Side-chain substitutions in a nanobody against YrdN

A proline set in a loop, just past an aspartate and a valine and followed by two glutamines, marks the site on YrdN, a probable tautomerase from Bacillus subtilis. The binder is a nanobody of 124 residues. Every structure and every effect on binding described here is a prediction model's presumably sensible guess, and none is a measurement.

Target sequence: PLLRFDLIEGRDQSSLKKLLDVAHNVVVEAFDVPQQDRYQIVHEHPENHMIIEDTGLGFNRTKNLVVLSVTSKSRPEEKKQKFYRLLAERLESECGIASTDLIVSIVENDNADWSFGLGEAQFLTGKL

Starting binder: QVQLQESGGGLVQPGGSLRLSCAASGFSSSRDILSWVRQAPGEGREWVSDIYSRTGNTFYADSVKGRFTIARDNVKNTLYLLMDSLKSDDTAVYYCARYTFEGSGGFGDYTKHWGQGTQVTVSS

At the start, the binder's Ile33 and Tyr99 lie against that proline, target Pro34. Binder Trp47 meets target Gln35, and binder Tyr52 and Phe59 meet target Gln36. The nanobody's three binding loops, CDR1 to CDR3, also reach the target's C-terminal tail. Each mutant is made from and compared with the parent, meaning the best binder so far.

1. G106E puts an acidic side chain on a CDR3 glycine whose backbone hydrogen-bonds to target Asn111. The substitution is expected to weaken binding, and the parent is kept. The mutant cannot be placed reliably on the target, so no contacts explain the loss.

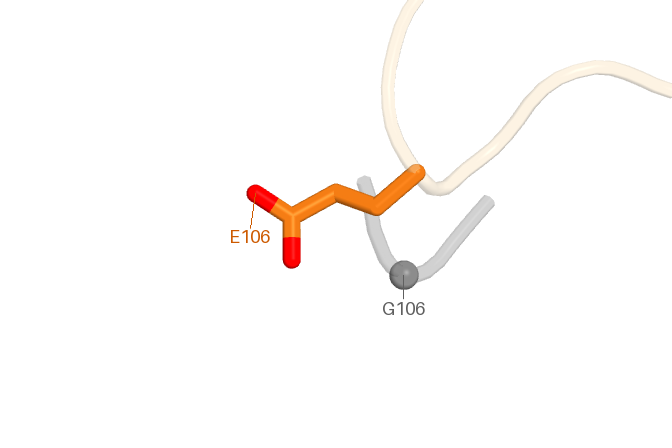
G106E with the old binder laid onto the new pose, the old side chain gray and the new one orange; target residues, blue in close-ups, are too distant to be drawn here. Each close-up shows one of several predicted models, with close polar atoms joined by dashes; the text goes by what most predictions agree on, which may be fewer bonds.

2. G105W places the largest side chain on the neighboring glycine, which only grazes target Asn111 and Leu124. This may render the binder less potent than the parent, so it is dropped. No dependable pose emerges, and it is only a guess that the indole is too bulky here.

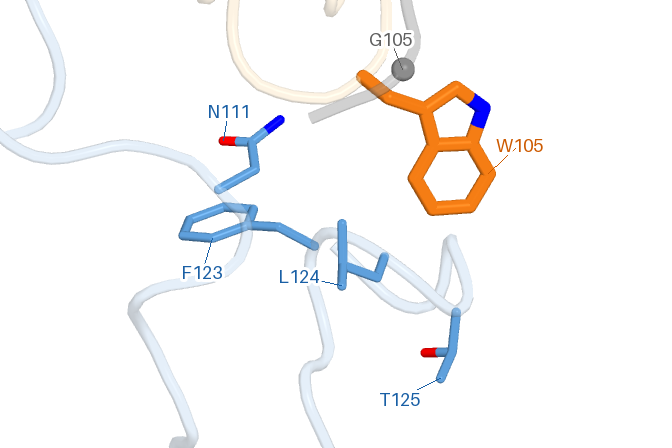
G105W beside target Asn111, Phe123, Leu124 and Thr125.

3. F107Y and G108N add polar groups to CDR3, where Phe107 brushes target Asn111 and Gly108 brushes target Lys73 and Asn111. According to the structural model, the pair leaves binding about the same, and the parent stays. The mutant's placement is uncertain, and neither substitution can be judged separately.

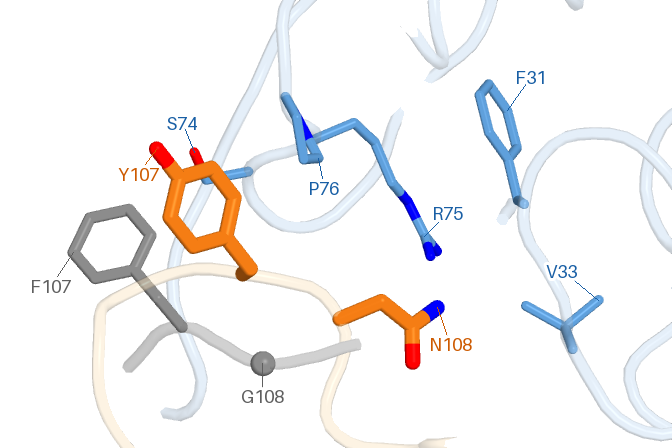
F107Y and G108N, with the old binder laid onto the new pose, near target Val33, Ser74 and Arg75.

4. R31T shortens a CDR1 arginine that rests on target Gly126 and hydrogen-bonds to the target backbone at Gly126 and Leu128. The resulting mutant is predicted to be a looser binder than the parent and is set aside. It has no trustworthy pose, but threonine plausibly lacks the reach to donate those hydrogen bonds.

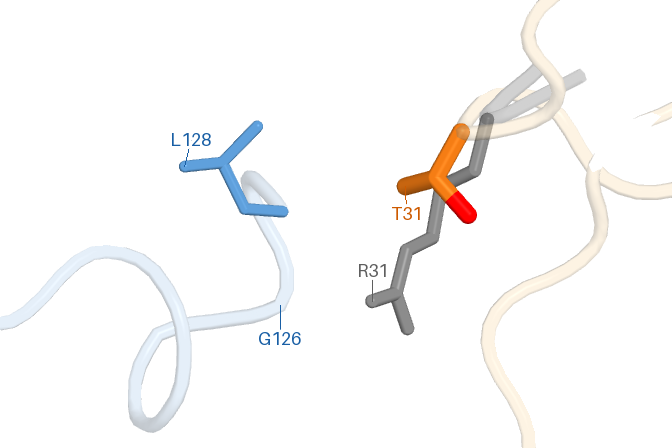
R31T beside target Gly126 and Leu128.

5. F101Y adds a hydroxyl to a CDR3 ring that lies against target Leu128. It is expected to weaken binding, though with some doubt, and Phe101 is retained. The model settles on no clear arrangement. One possibility is that a hydroxyl gives up its water among nonpolar neighbors and finds no partner in return.

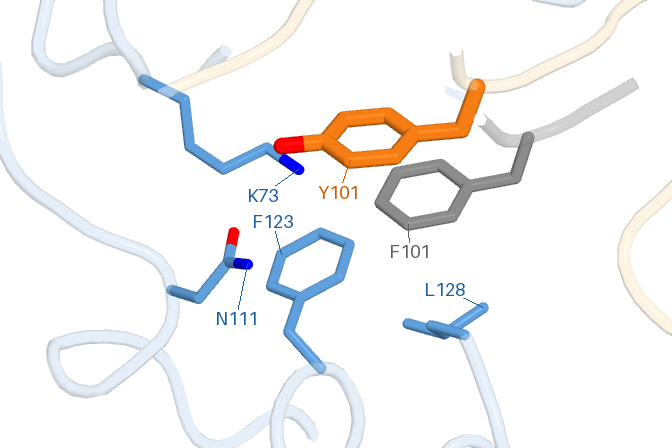
F101Y among target Lys73, Asn111, Phe123 and Leu128.

6. G105D and Y110W change two CDR3 residues: Gly105, which skims target Asn111 and Leu124, and Tyr110, which has no lasting target contact. Together they may render the binder more potent, and this mutant becomes the parent. Trp110 lies against target Pro34 and Leu128, while Asp105 holds no consistent contact. The larger ring probably helps by bridging the proline loop and the tail, although the pair does not isolate its effect.

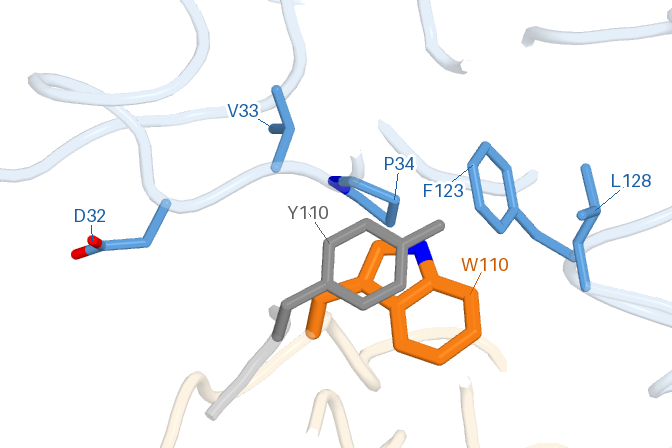
Y110W with target Asp32, Val33, Pro34, Phe123 and Leu128.

7. F101W enlarges the ring that now sits against target Phe123 and Leu128. According to the structural model, binding is essentially unaffected, so Phe101 stays. Trp101 touches the same partners, while a hydrogen bond to the backbone of target Gly126 passes from binder Arg31 to binder Arg54. This hydrophobic patch seems to accept the extra bulk without rewarding it.

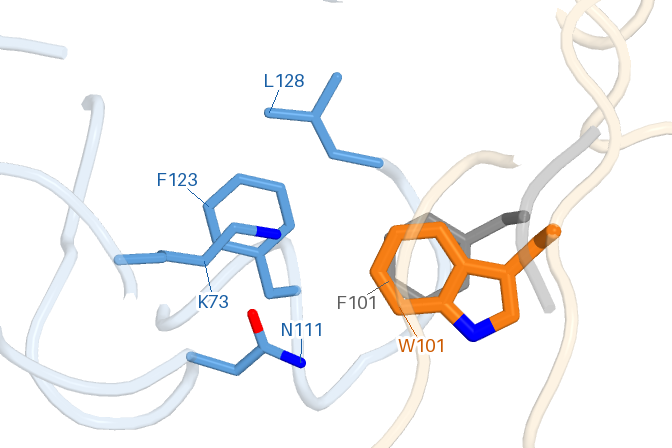
F101W among target Lys73, Asn111, Phe123 and Leu128.

8. Y99L and G108N come together in CDR3. Tyr99 covers target Val33 and Pro34 and hydrogen-bonds to the Val33 backbone, while the backbone of Gly108 bonds to target Asn111. The mutant is predicted to be about as tight a binder as the parent, which is kept. Leu99 retains the packing without the bond, and Asn108 touches and hydrogen-bonds to target Lys73 and Asn111. Binder Arg31 loses its bonds to the tail, so gains and losses may cancel.

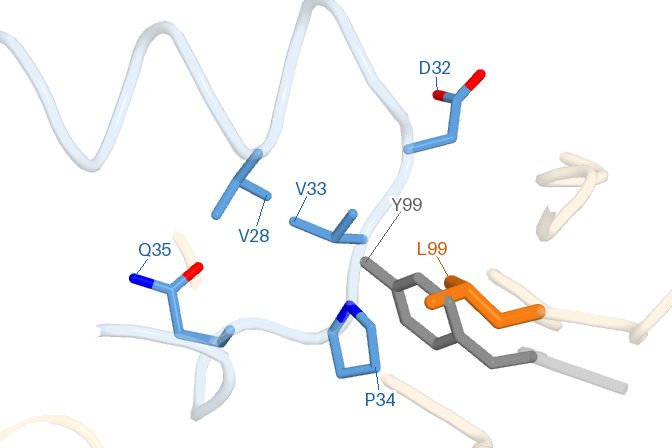
Y99L facing target Val28, Asp32, Val33, Pro34 and Gln35.

9. D109Y replaces a CDR3 aspartate that forms salt bridges with target Lys73 and Arg75. It is expected to weaken binding greatly and is discarded. No reliable pose is found. A neutral ring cannot supply the countercharge for these basic residues, and its bulk may add to the cost.

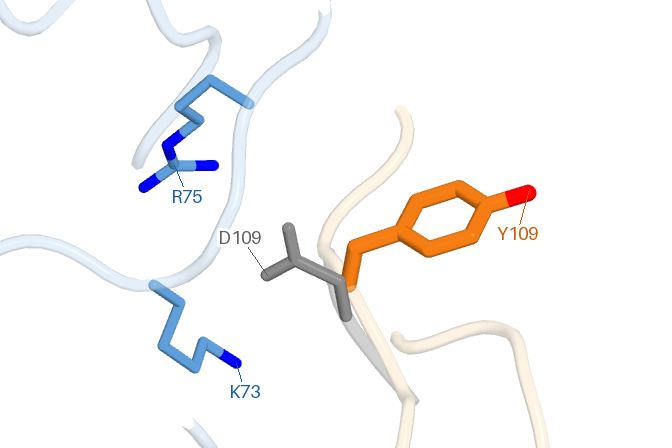
D109Y beside target Lys73 and Arg75.

10. G106M gives a flexible, uncharged side chain to the glycine whose backbone bonds to target Asn111. It may render the binder slightly more potent, and it is carried forward. Met106 keeps that bond and adds no contact of its own. However, binder Asp105 now engages target Asn111 and Leu124, and binder Lys112 forms a salt bridge with target Asp32. Methionine may settle the loop in a way that the charged glutamate does not.

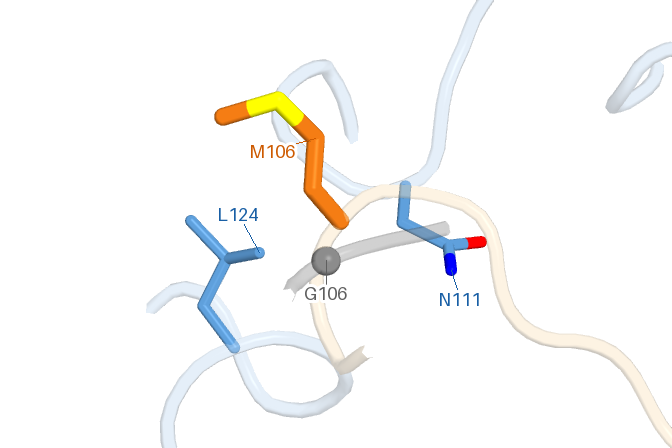
G106M near target Asn111 and Leu124.

11. G108T puts a branched side chain on another glycine whose backbone bonds to target Asn111. According to the structural model, it decreases binding slightly, so Gly108 remains. Thr108 makes only glancing contact with target Lys73 and Asn111, and binder Arg31, Tyr99 and Asp105 each lose a hydrogen bond. Branching so near the backbone may distort the loop a little.

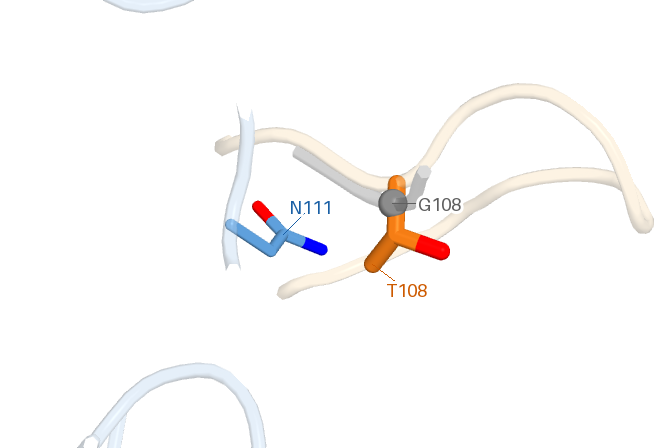
G108T beside target Asn111.

12. Y99L, now alone, replaces the tyrosine that covers target Val33 and Pro34 and bonds to the Val33 backbone. The result is predicted to be a tighter binder and becomes the parent. Leu99 nestles against target Asp32 and Pro34, although both the hydrogen bond and the salt bridge from binder Lys112 disappear. A compact aliphatic side chain may fit this loop better, but the contacts alone do not explain the gain.

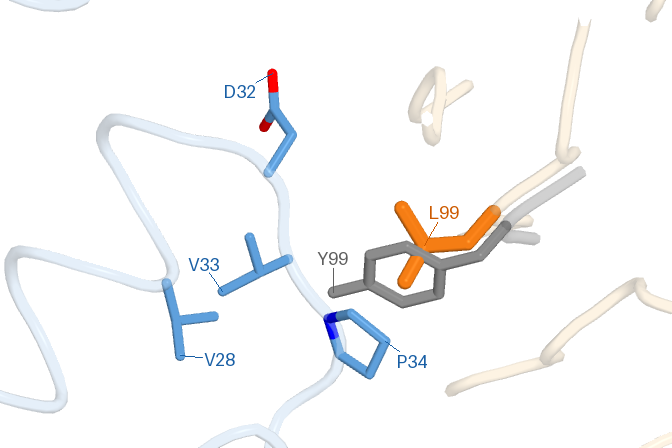
Y99L facing target Val28, Asp32, Val33 and Pro34.

13. L99Y and D105S alter the leucine lying against target Asp32 and Pro34, and the aspartate that touches target Leu124 and bonds through its backbone to target Asn111. The pair is expected to leave binding much as it is, and the parent stands. Tyr99 recovers its earlier contacts, binder Lys112 regains its salt bridge, and Ser105 makes the same contacts as aspartate. Since leucine is favored when tested alone, serine may offset the reversion, but it is never tried separately.

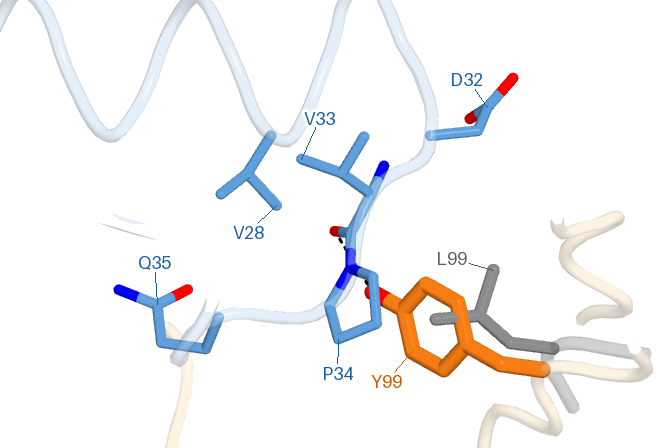
L99Y facing target Val28, Asp32, Val33, Pro34 and Gln35.

14. D109S swaps the aspartate paired with target Lys73 and Arg75 for a small neutral residue. This may render the binder less potent, and Asp109 is kept. Ser109 scarcely reaches target Lys73, the salt bridges vanish, and binder Arg31, Arg54 and Phe101 each lose a contact with the tail. Because serine adds no bulk, the missing charge is the likely cause.

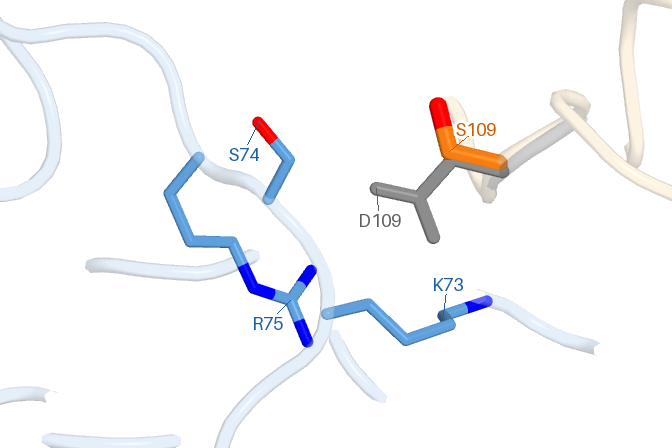
D109S beside target Lys73, Ser74 and Arg75.

15. G108D adds a carboxylate at the glycine whose backbone now bonds to target Lys73 and Asn111. According to the structural model, it decreases binding sharply, so it is dropped. Asp108 forms a salt bridge with target Arg75 and a backbone bond with target Ser74, but the binder shifts. Its Arg31 loses the bond to target Leu128 and approaches the like charge of target Lys73. The local gain appears to cost the wider fit.

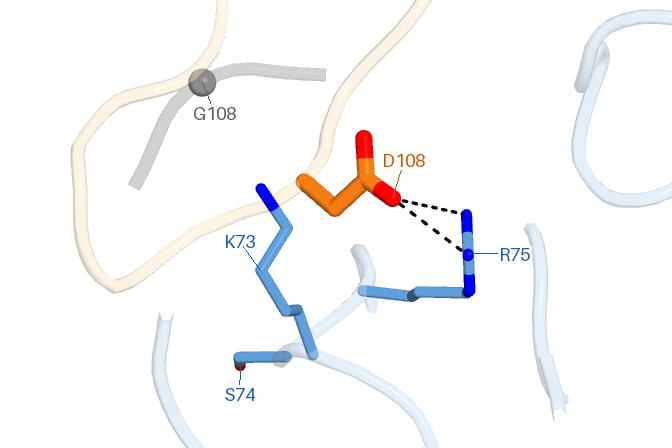
G108D, with the old binder laid onto the new pose, beside target Lys73, Ser74 and Arg75.

16. Y52W and D109A change a CDR2 tyrosine resting on target Gln36 and the aspartate bridging target Lys73 and Arg75. The mutant is predicted to be a looser binder than the parent and is not kept. In a shifted pose, Trp52 touches target Pro34 and Leu128 and hydrogen-bonds to target Gln36, while Ala109 has no stable partner. The lost salt bridges probably dominate, as D109S suggests, leaving the effect of Trp52 unknown.

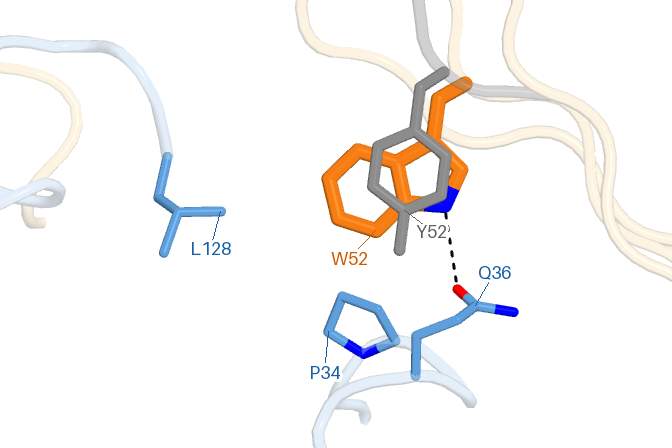
Y52W with target Pro34, Gln36 and Leu128.

17. R31G and S104Q replace the arginine that lies on target Gly126 and bonds to the target backbone at Phe123 and Leu128, and a CDR3 serine that just reaches target Asn111. They are expected to weaken binding greatly, and the parent stays. Neither new residue keeps hold of the target, and binder Asp105 loses its contacts too. Given R31T, the missing arginine is the likelier cause, though Gln104 may contribute.

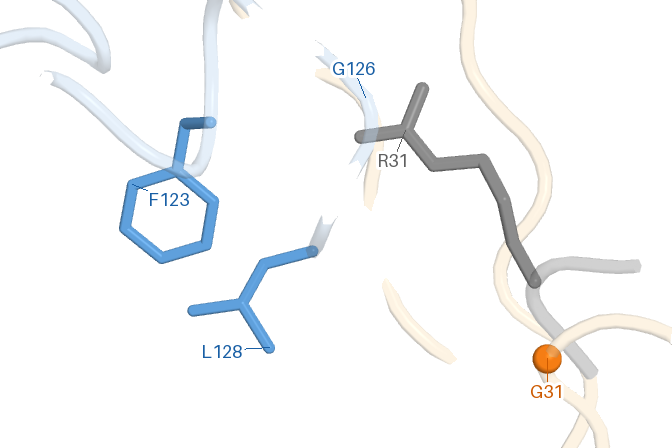
R31G beside target Phe123, Gly126 and Leu128.

The best design is mutant 12, which carries Y99L, G105D, G106M and Y110W, all in CDR3. It is predicted to bind far better than the starting nanobody, and its interface is modelled with moderate confidence.

Final binder: QVQLQESGGGLVQPGGSLRLSCAASGFSSSRDILSWVRQAPGEGREWVSDIYSRTGNTFYADSVKGRFTIARDNVKNTLYLLMDSLKSDDTAVYYCARLTFEGSDMFGDWTKHWGQGTQVTVSS

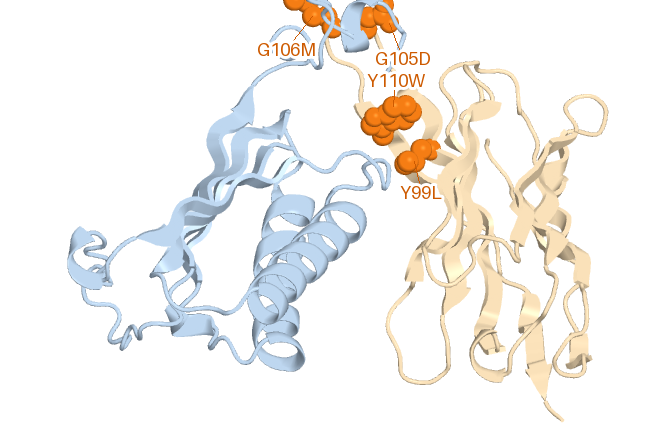
The whole final complex, with the target pale blue, the binder pale orange and the side chains that differ from the start as orange spheres.

Against YrdN, the predictions favor a binder with two charged anchors. Position 109 wants an aspartate to pair with target Lys73 and Arg75, and position 31 wants the long reach of arginine to hydrogen-bond to the backbone of the target's tail. Every mutant that removes either is predicted to bind more weakly.

They also favor hydrophobic packing around the proline loop and the tail: leucine at binder position 99 against target Pro34, phenylalanine or tryptophan at 101 against target Phe123, and probably tryptophan at 110 spanning target Pro34 and Leu128. Near target Asn111, the binder works mostly through its backbone. There, aspartate or serine is accepted at 105, methionine has a slight edge at 106, and glycine is the safest choice at 108, with asparagine tolerated in the pairs tested.

The predictions argue against tryptophan at binder position 105, glutamate at 106, aspartate or, more mildly, threonine at 108, and probably tyrosine at 101. They also argue against adding a contact, even a salt bridge, that pulls the binder away from its existing anchors.